Mutating a minibinder against a Eubacterium KTSC domain-containing protein

The target was a KTSC domain-containing protein from Eubacterium.

Target sequence: MSMHFVASTLVDSIGYHNGNLYIQFKSGNLYEYFNVPFRHYQGMLAAESVGKYYGRHIRGQYPRKKIAYSL

Starting minibinder: MNKNEIHEHKLPKDFSKFKNKKVREELKRLKKENERLLKETGLKIVAVGAEEIKDDEKTAKRVIRIYIFIITTLRIIKKRQ

Modelled complex:
Amino acid sequence: MSMHFVASTLVDSIGYHNGNLYIQFKSGNLYEYFNVPFRHYQGMLAAESVGKYYGRHIRGQYPRKKIAYSL
Amino acid sequence: MNKNEIHEHKLPKDFSKFKNKKVREELKRLKKENERLLKETGLKIVAVGAEEIKDDEKTAKRVIRIYIFIITTLRIIKKRQ
Repeated sequence: MSMHFVASTLVDSIGYHNGNLYIQFKSGNLYEYFNVPFRHYQGMLAAESVGKYYGRHIRGQYPRKKIAYSL
Repeated sequence: MNKNEIHEHKLPKDFSKFKNKKVREELKRLKKENERLLKETGLKIVAVGAEEIKDDEKTAKRVIRIYIFIITTLRIIKKRQ
């Protein structure tokens, strides 16, 4: 399992495990995106603008679930 | 052959650098819960991206956020096992 802080005004951190992409937004919301190719996780980590990469390649293109923090 | 930048910084092992006692205690609790969940799921954290860990309050809050993110994600994965 891999997780990173990212430099972005939209995205706080991202994670990836077994085809699922996890995005914690600066708003505090956490989402799980299903069946996301690993290349997109790598692309977000390498992108000059993580927010633009998210909007272009992830947003609206994969099923997602909002995750409640469990603490 | 293109994707070996998953090598990275690890979460701090020592919280004595953080000045706030409540922050240090919360970090110790979160670290213990994280270790428990990793053992139960059999997973390893390959990467946690923190370019530099400073001993200021802003950095401590970021470390807390990443622990909570990891713990929440591990609980989801555990439920699916």

Every structure and binding outcome described here came from computational prediction, and none was measured.

1. The first candidate paired V48A, in a binder loop, with I70A, in helix 2, and showed a gain in predicted affinity over the starting design. Position 48 went from grazing target M3 and H4 to grazing M3 and F5, while position 70 still rested on target M3. Smaller side chains may have let the binder settle more comfortably, though I could not credit either mutation alone. This candidate became the parent, the best design so far and the basis for further mutations.

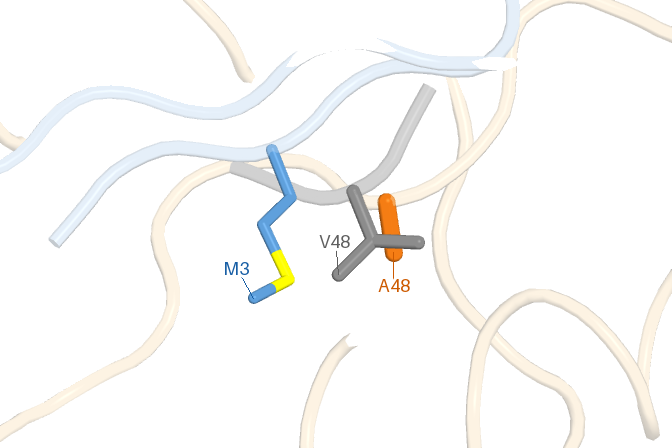
V48A beside target M3, with the old side chain in gray, the new one in orange and target residues in blue. Throughout, dashed lines are the polar contacts of just the one model drawn; the discussion ignores those that don't recur across predictions.

2. The T73Y mutation, in helix 2, severely compromised predicted affinity. In the parent, the compact threonine sat against target M1, M3 and Y22. The candidate had no reliable bound pose to inspect, so I could only infer that a tyrosine ring was too bulky for that space. The parent stayed.

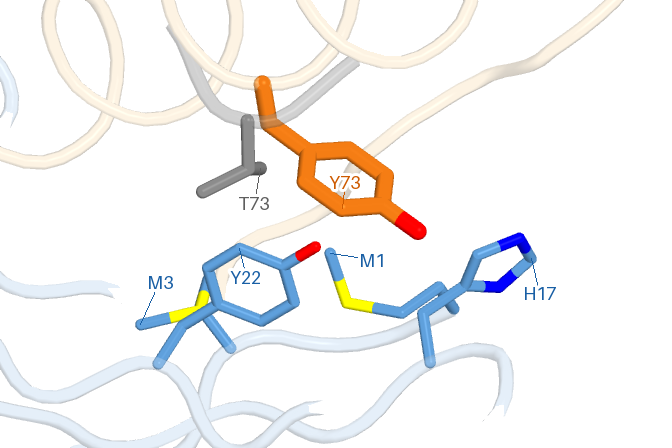
T73Y with target M1, M3, H17 and Y22.

3. The way I saw it, R65S in helix 2 was a non-event for modelled binding. The arginine had formed a salt bridge with target D12, whereas the serine hydrogen-bonded to target D12 and Q24. One set of polar contacts plausibly made up for the other, and the parent kept R65.

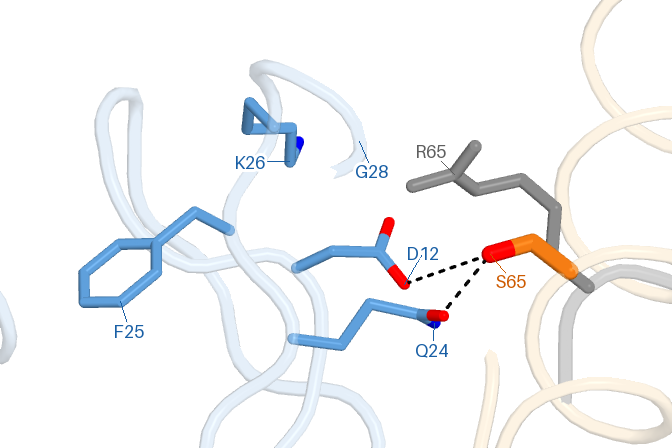
R65S with target D12, Q24, F25, K26 and G28.

4. Prediction placed K28E in helix 1, together with T73I in helix 2, above the parent. Position 28 had no lasting contact with the target in either form. Isoleucine at 73 kept the packing against target M1 and Y22 but gave up M3; elsewhere, binder I45 came to rest on target M1, and binder A47 gained a backbone hydrogen bond with target M3. Isoleucine, branched like threonine but without the hydroxyl, probably suited these hydrophobic neighbours, although its effect was not separated from that of K28E. Both were carried forward.

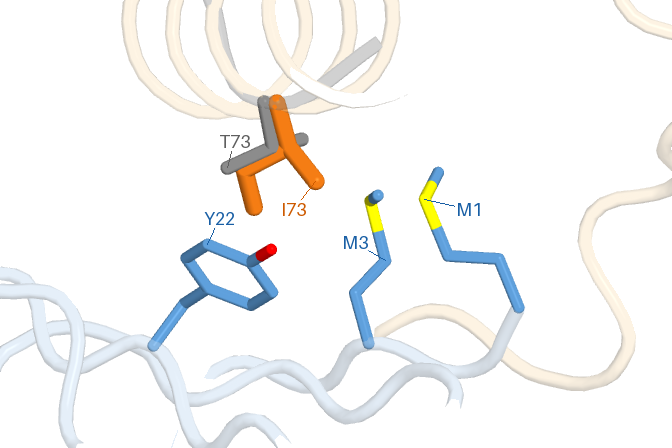
T73I with target M1, M3 and Y22.

5. Candidate I45G, mutated in strand 2, showed a loss in computed affinity. The isoleucine had lain against target M1 and M3, while glycine only brushed M1. Binder V46 took up packing with both methionines, but the backbone hydrogen bonds from binder K44, V46 and A48 to them disappeared. I suspected that glycine both removed an anchor and loosened the strand, and the parent was unchanged.

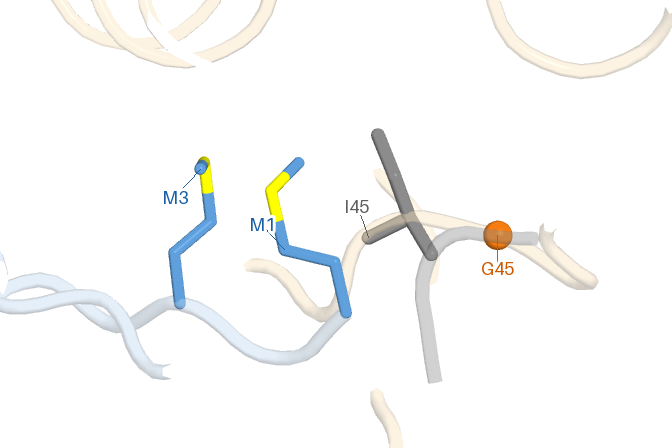
I45G with target M1 and M3.

6. The L74Q and I76L mutations, both in helix 2, together reduced predicted affinity. The polar glutamine lost the contact that leucine had made with target M1, while position 76 still met target I67. The binder shifted, its K44 trading a backbone bond with target M1 for one with target Y16, and its L43 leaving target H17. The lost hydrophobic packing may have mattered, but either mutation could have been responsible, and neither was kept.

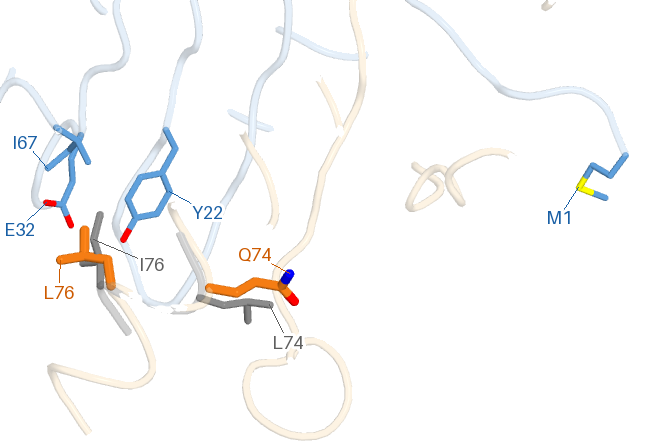
L74Q and I76L with target M1, Y22, E32 and I67.

7. As I read the prediction, the loop mutation A48I was a loss for binding. The alanine had shared a backbone hydrogen bond with target M3, but the isoleucine merely skimmed target H4. In the altered pose, binder A50 reached target F5 and binder I45 let go of target M3. Taken with the first candidate, this suggested that a branched side chain fitted poorly here. A48 stayed.

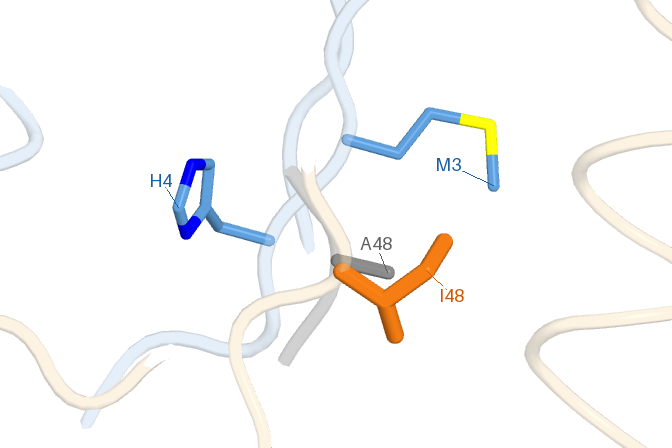
A48I with target M3 and H4.

8. Modelling of E8L, in strand 1, placed it above the parent. The glutamate had made no stable target contact, and the leucine made only light contact with target I14, G15 and Y41. The wider change was in the pose: binder K3 engaged target H17 and N18, and binder I6 settled on H17, while binder K44 and I45 lost contacts with the target's N-terminal methionines. Replacing a charge with a hydrophobic side chain may have let strand 1 approach this uncharged patch. This candidate became the parent.

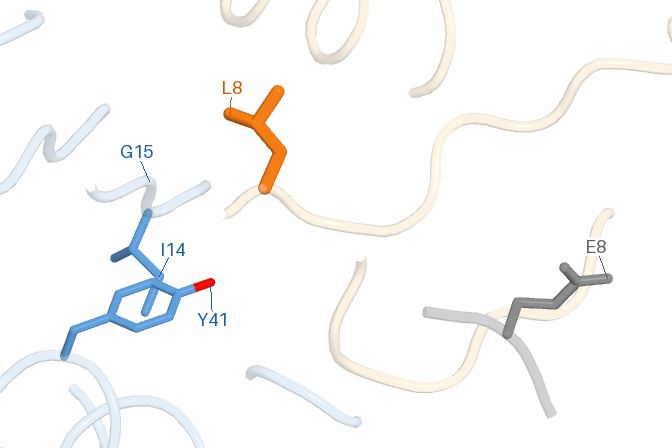
E8L with target I14, G15 and Y41, the old binder laid onto the new pose.

9. The candidate carrying H9Y in a loop and I73G in helix 2 showed a large loss in predicted affinity. In the parent, H9 leaned on target S13 and I73 on target Y22; the candidate could not be placed with confidence. Glycine would be expected to remove packing and weaken the helix, but the larger tyrosine might also have interfered. Both were dropped.

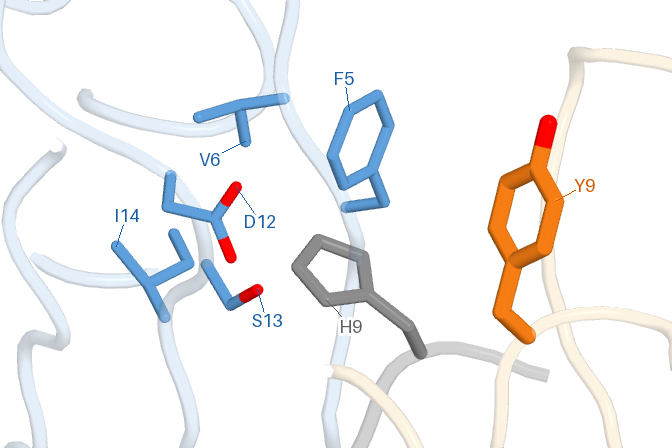
H9Y with target F5, V6, D12, S13 and I14.

10. E5N in strand 1 and G49A in a loop left predicted affinity about where it was. Position 5 grazed target Y16 and H17 before and after, and position 49 had no persistent contact either way. Both seemed too peripheral for these substitutions to matter, and the parent stood.

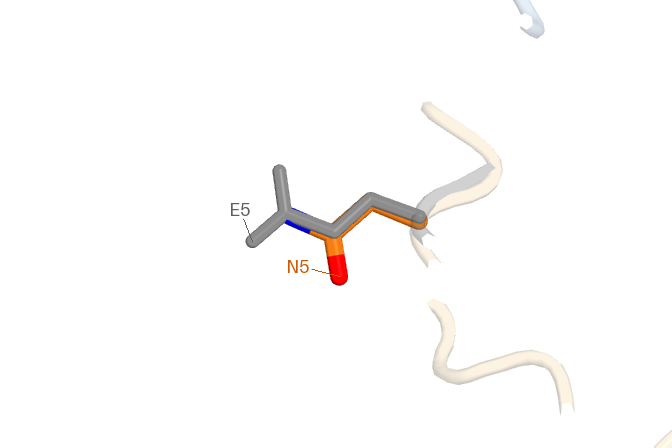
E5N, with no target residue close enough to be drawn.

11. To my eye, V46K in strand 2 made no real difference to computed binding. Neither valine nor lysine held a target contact in this pose, which probably explained why a charge was tolerated. Binder R75 gained a hydrogen bond to the backbone of target S70 without evident benefit, and the mutation was not kept.

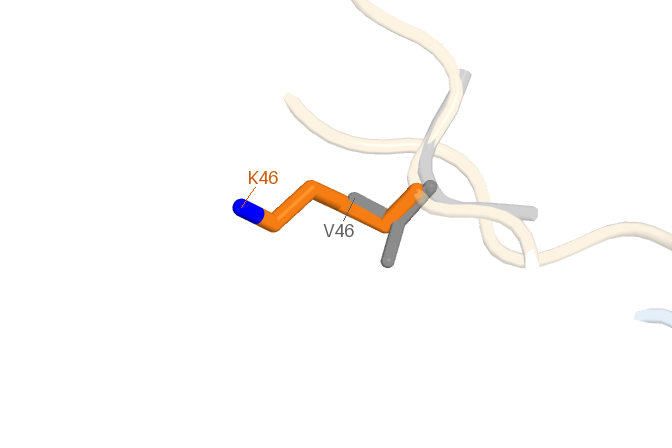
V46K, with no target residue near enough to show.

12. Prediction put the loop mutation K3T, combined with R75L in helix 2, level with the parent. Threonine preserved both the packing on target N18 and the hydrogen bond to target H17, which used the binder's backbone and so presumably did not need lysine. At position 75, packing against target S70 faded to a light touch. Neither mutation went forward.

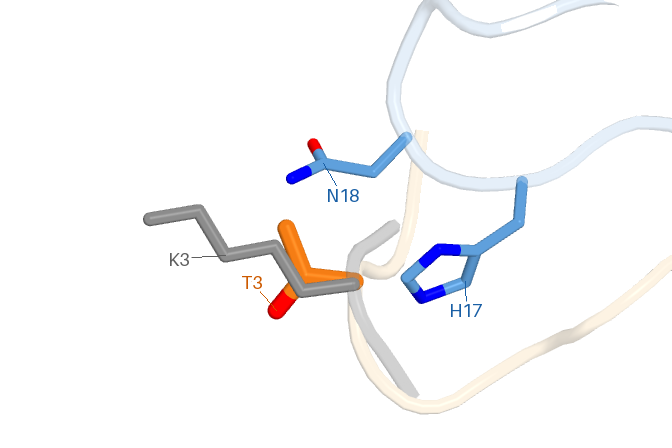
K3T with target H17 and N18.

13. Candidate I76V, in helix 2, showed essentially no change in predicted affinity. Valine, one carbon smaller, still lay against target I67, so the extra carbon appeared dispensable. The parent retained I76.

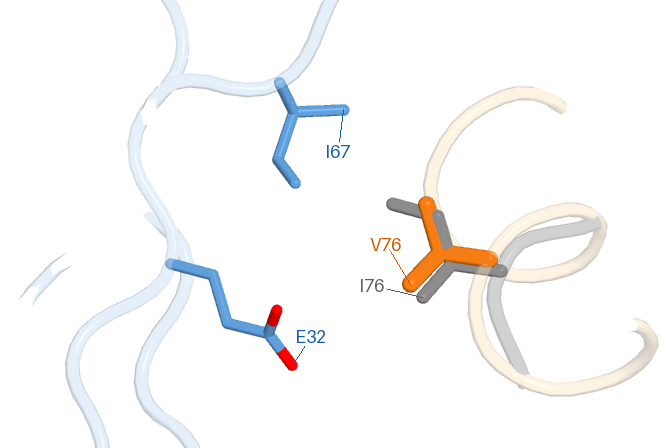
I76V with target E32 and I67.

14. The L8F mutation, in strand 1, boosted predicted affinity. Like leucine, phenylalanine only brushed target I14, G15 and Y41, so its own contacts did not explain the gain. Next door, however, binder H9 gained backbone hydrogen bonds to target I14 and Y41 and packed against target L45. I inferred that the ring helped seat this stretch of chain. This candidate became the parent.

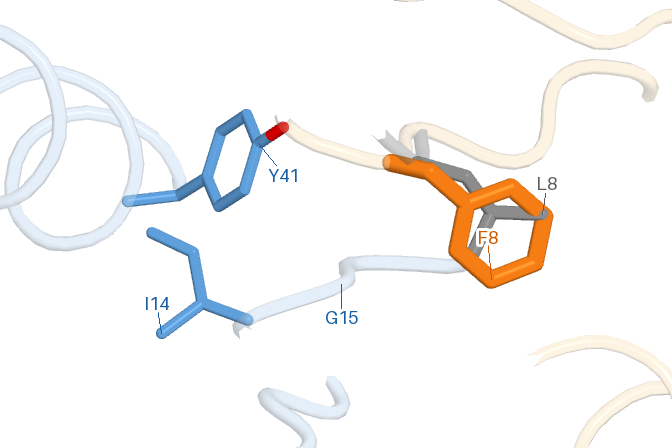
L8F with target I14, G15 and Y41.

15. The way I saw it, H9L in the loop plus R62H in helix 2 was a loss for modelled binding. Position 9 gave up its hydrogen bonds and packing around target I14, Y41 and L45, and lay on target F5 instead. Histidine at 62, shorter than arginine and mostly neutral, lost the salt bridge and hydrogen bond to target D12. Binder F8 gained packing on target G15, but binder A48 left target L45. Either mutation could have accounted for the decline, and both were discarded.

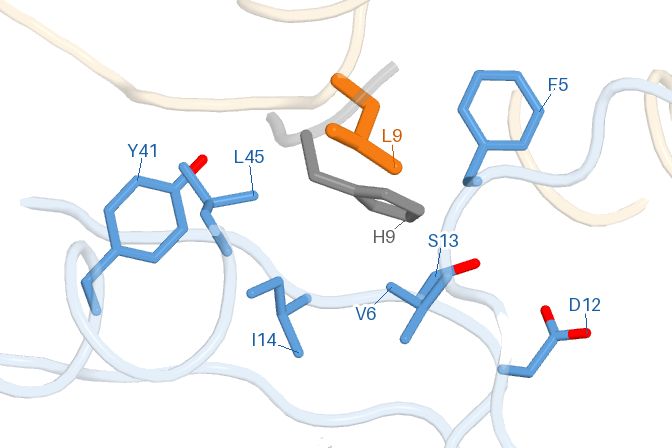
H9L with target F5, V6, D12, S13, I14, Y41 and L45.

16. Modelling of I6Y, in strand 1, placed it below the parent. Isoleucine had nestled against target H17, whereas tyrosine only skimmed target Y16 and H17, perhaps because its long, flat side chain fitted less well. New contacts from binder F69 to target I23 and from binder R75 to target L71 evidently did not compensate. I6 stayed.

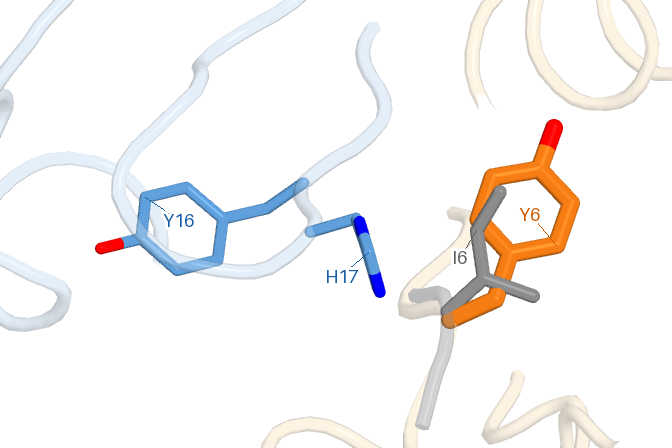
I6Y with target Y16 and H17.

17. The candidate with E5Q in strand 1 and F69N in helix 2 showed a large loss in computed affinity and gave no dependable pose. In the parent, E5 only grazed target Y16 and H17, while F69 spread across target S13, I14, G15, Y22, Q24 and L30. Replacing that ring with a small polar amide was the likelier cause, particularly as position 5 had tolerated asparagine, but F69N was never tried alone. The parent was retained.

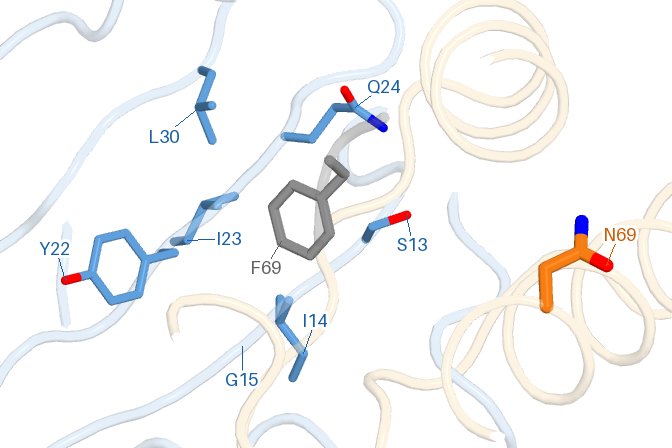
F69N with target S13, I14, G15, Y22, I23, Q24 and L30, the candidate laid onto the parent's pose.

The best design overall was candidate 14, which differed from the start by E8F, K28E, V48A, I70A and T73I. It was predicted to bind far better than the starting design, through a confidently modelled interface.

Final sequence: MNKNEIHFHKLPKDFSKFKNKKVREELERLKKENERLLKETGLKIVAAGAEEIKDDEKTAKRVIRIYIFAITILRIIKKRQ

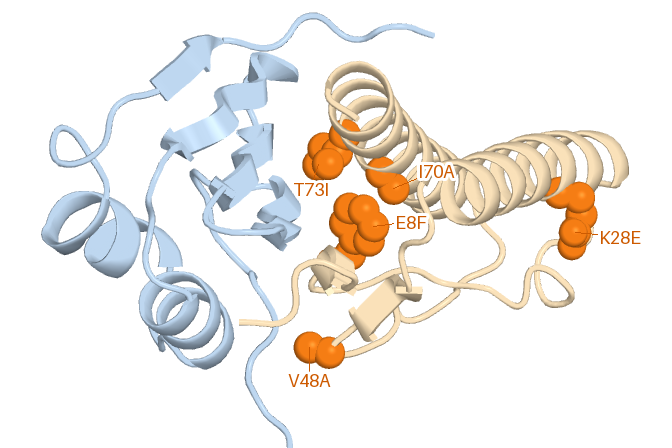
The final complex, with the target in pale blue, the binder in pale orange and the side chains that differ from the start as orange spheres.

So what did this target want from a binder? The predictions favored a hydrophobic helix face laid across its strands, with an aromatic F69 at the centre and a medium-sized aliphatic I73 against target Y22. Binder I68, T72 and I77 extended that face, and either isoleucine or valine served at 76, against target I67. Around it, arginines met the target's acids: binder R62 and R65 paired with D12, and binder R80 with E32, although serine did about as well at 65 in an earlier parent.

The predictions also favored a second contact region, where the backbones of binder H7 and H9 paired with target Y16 and I14. It did best with isoleucine at binder position 6 and a hydrophobic residue at 8, preferably phenylalanine. A small alanine at binder position 48 ended up against target L45.

The single changes to avoid, on these predictions, were tyrosine at binder positions 6 or 73 and, at least in the earlier pose, glycine at 45 or isoleucine at 48. Paired mutations argued less directly against a small polar residue at 69, glycine at 73, combining L74Q with I76L, or giving up H9 and R62 together.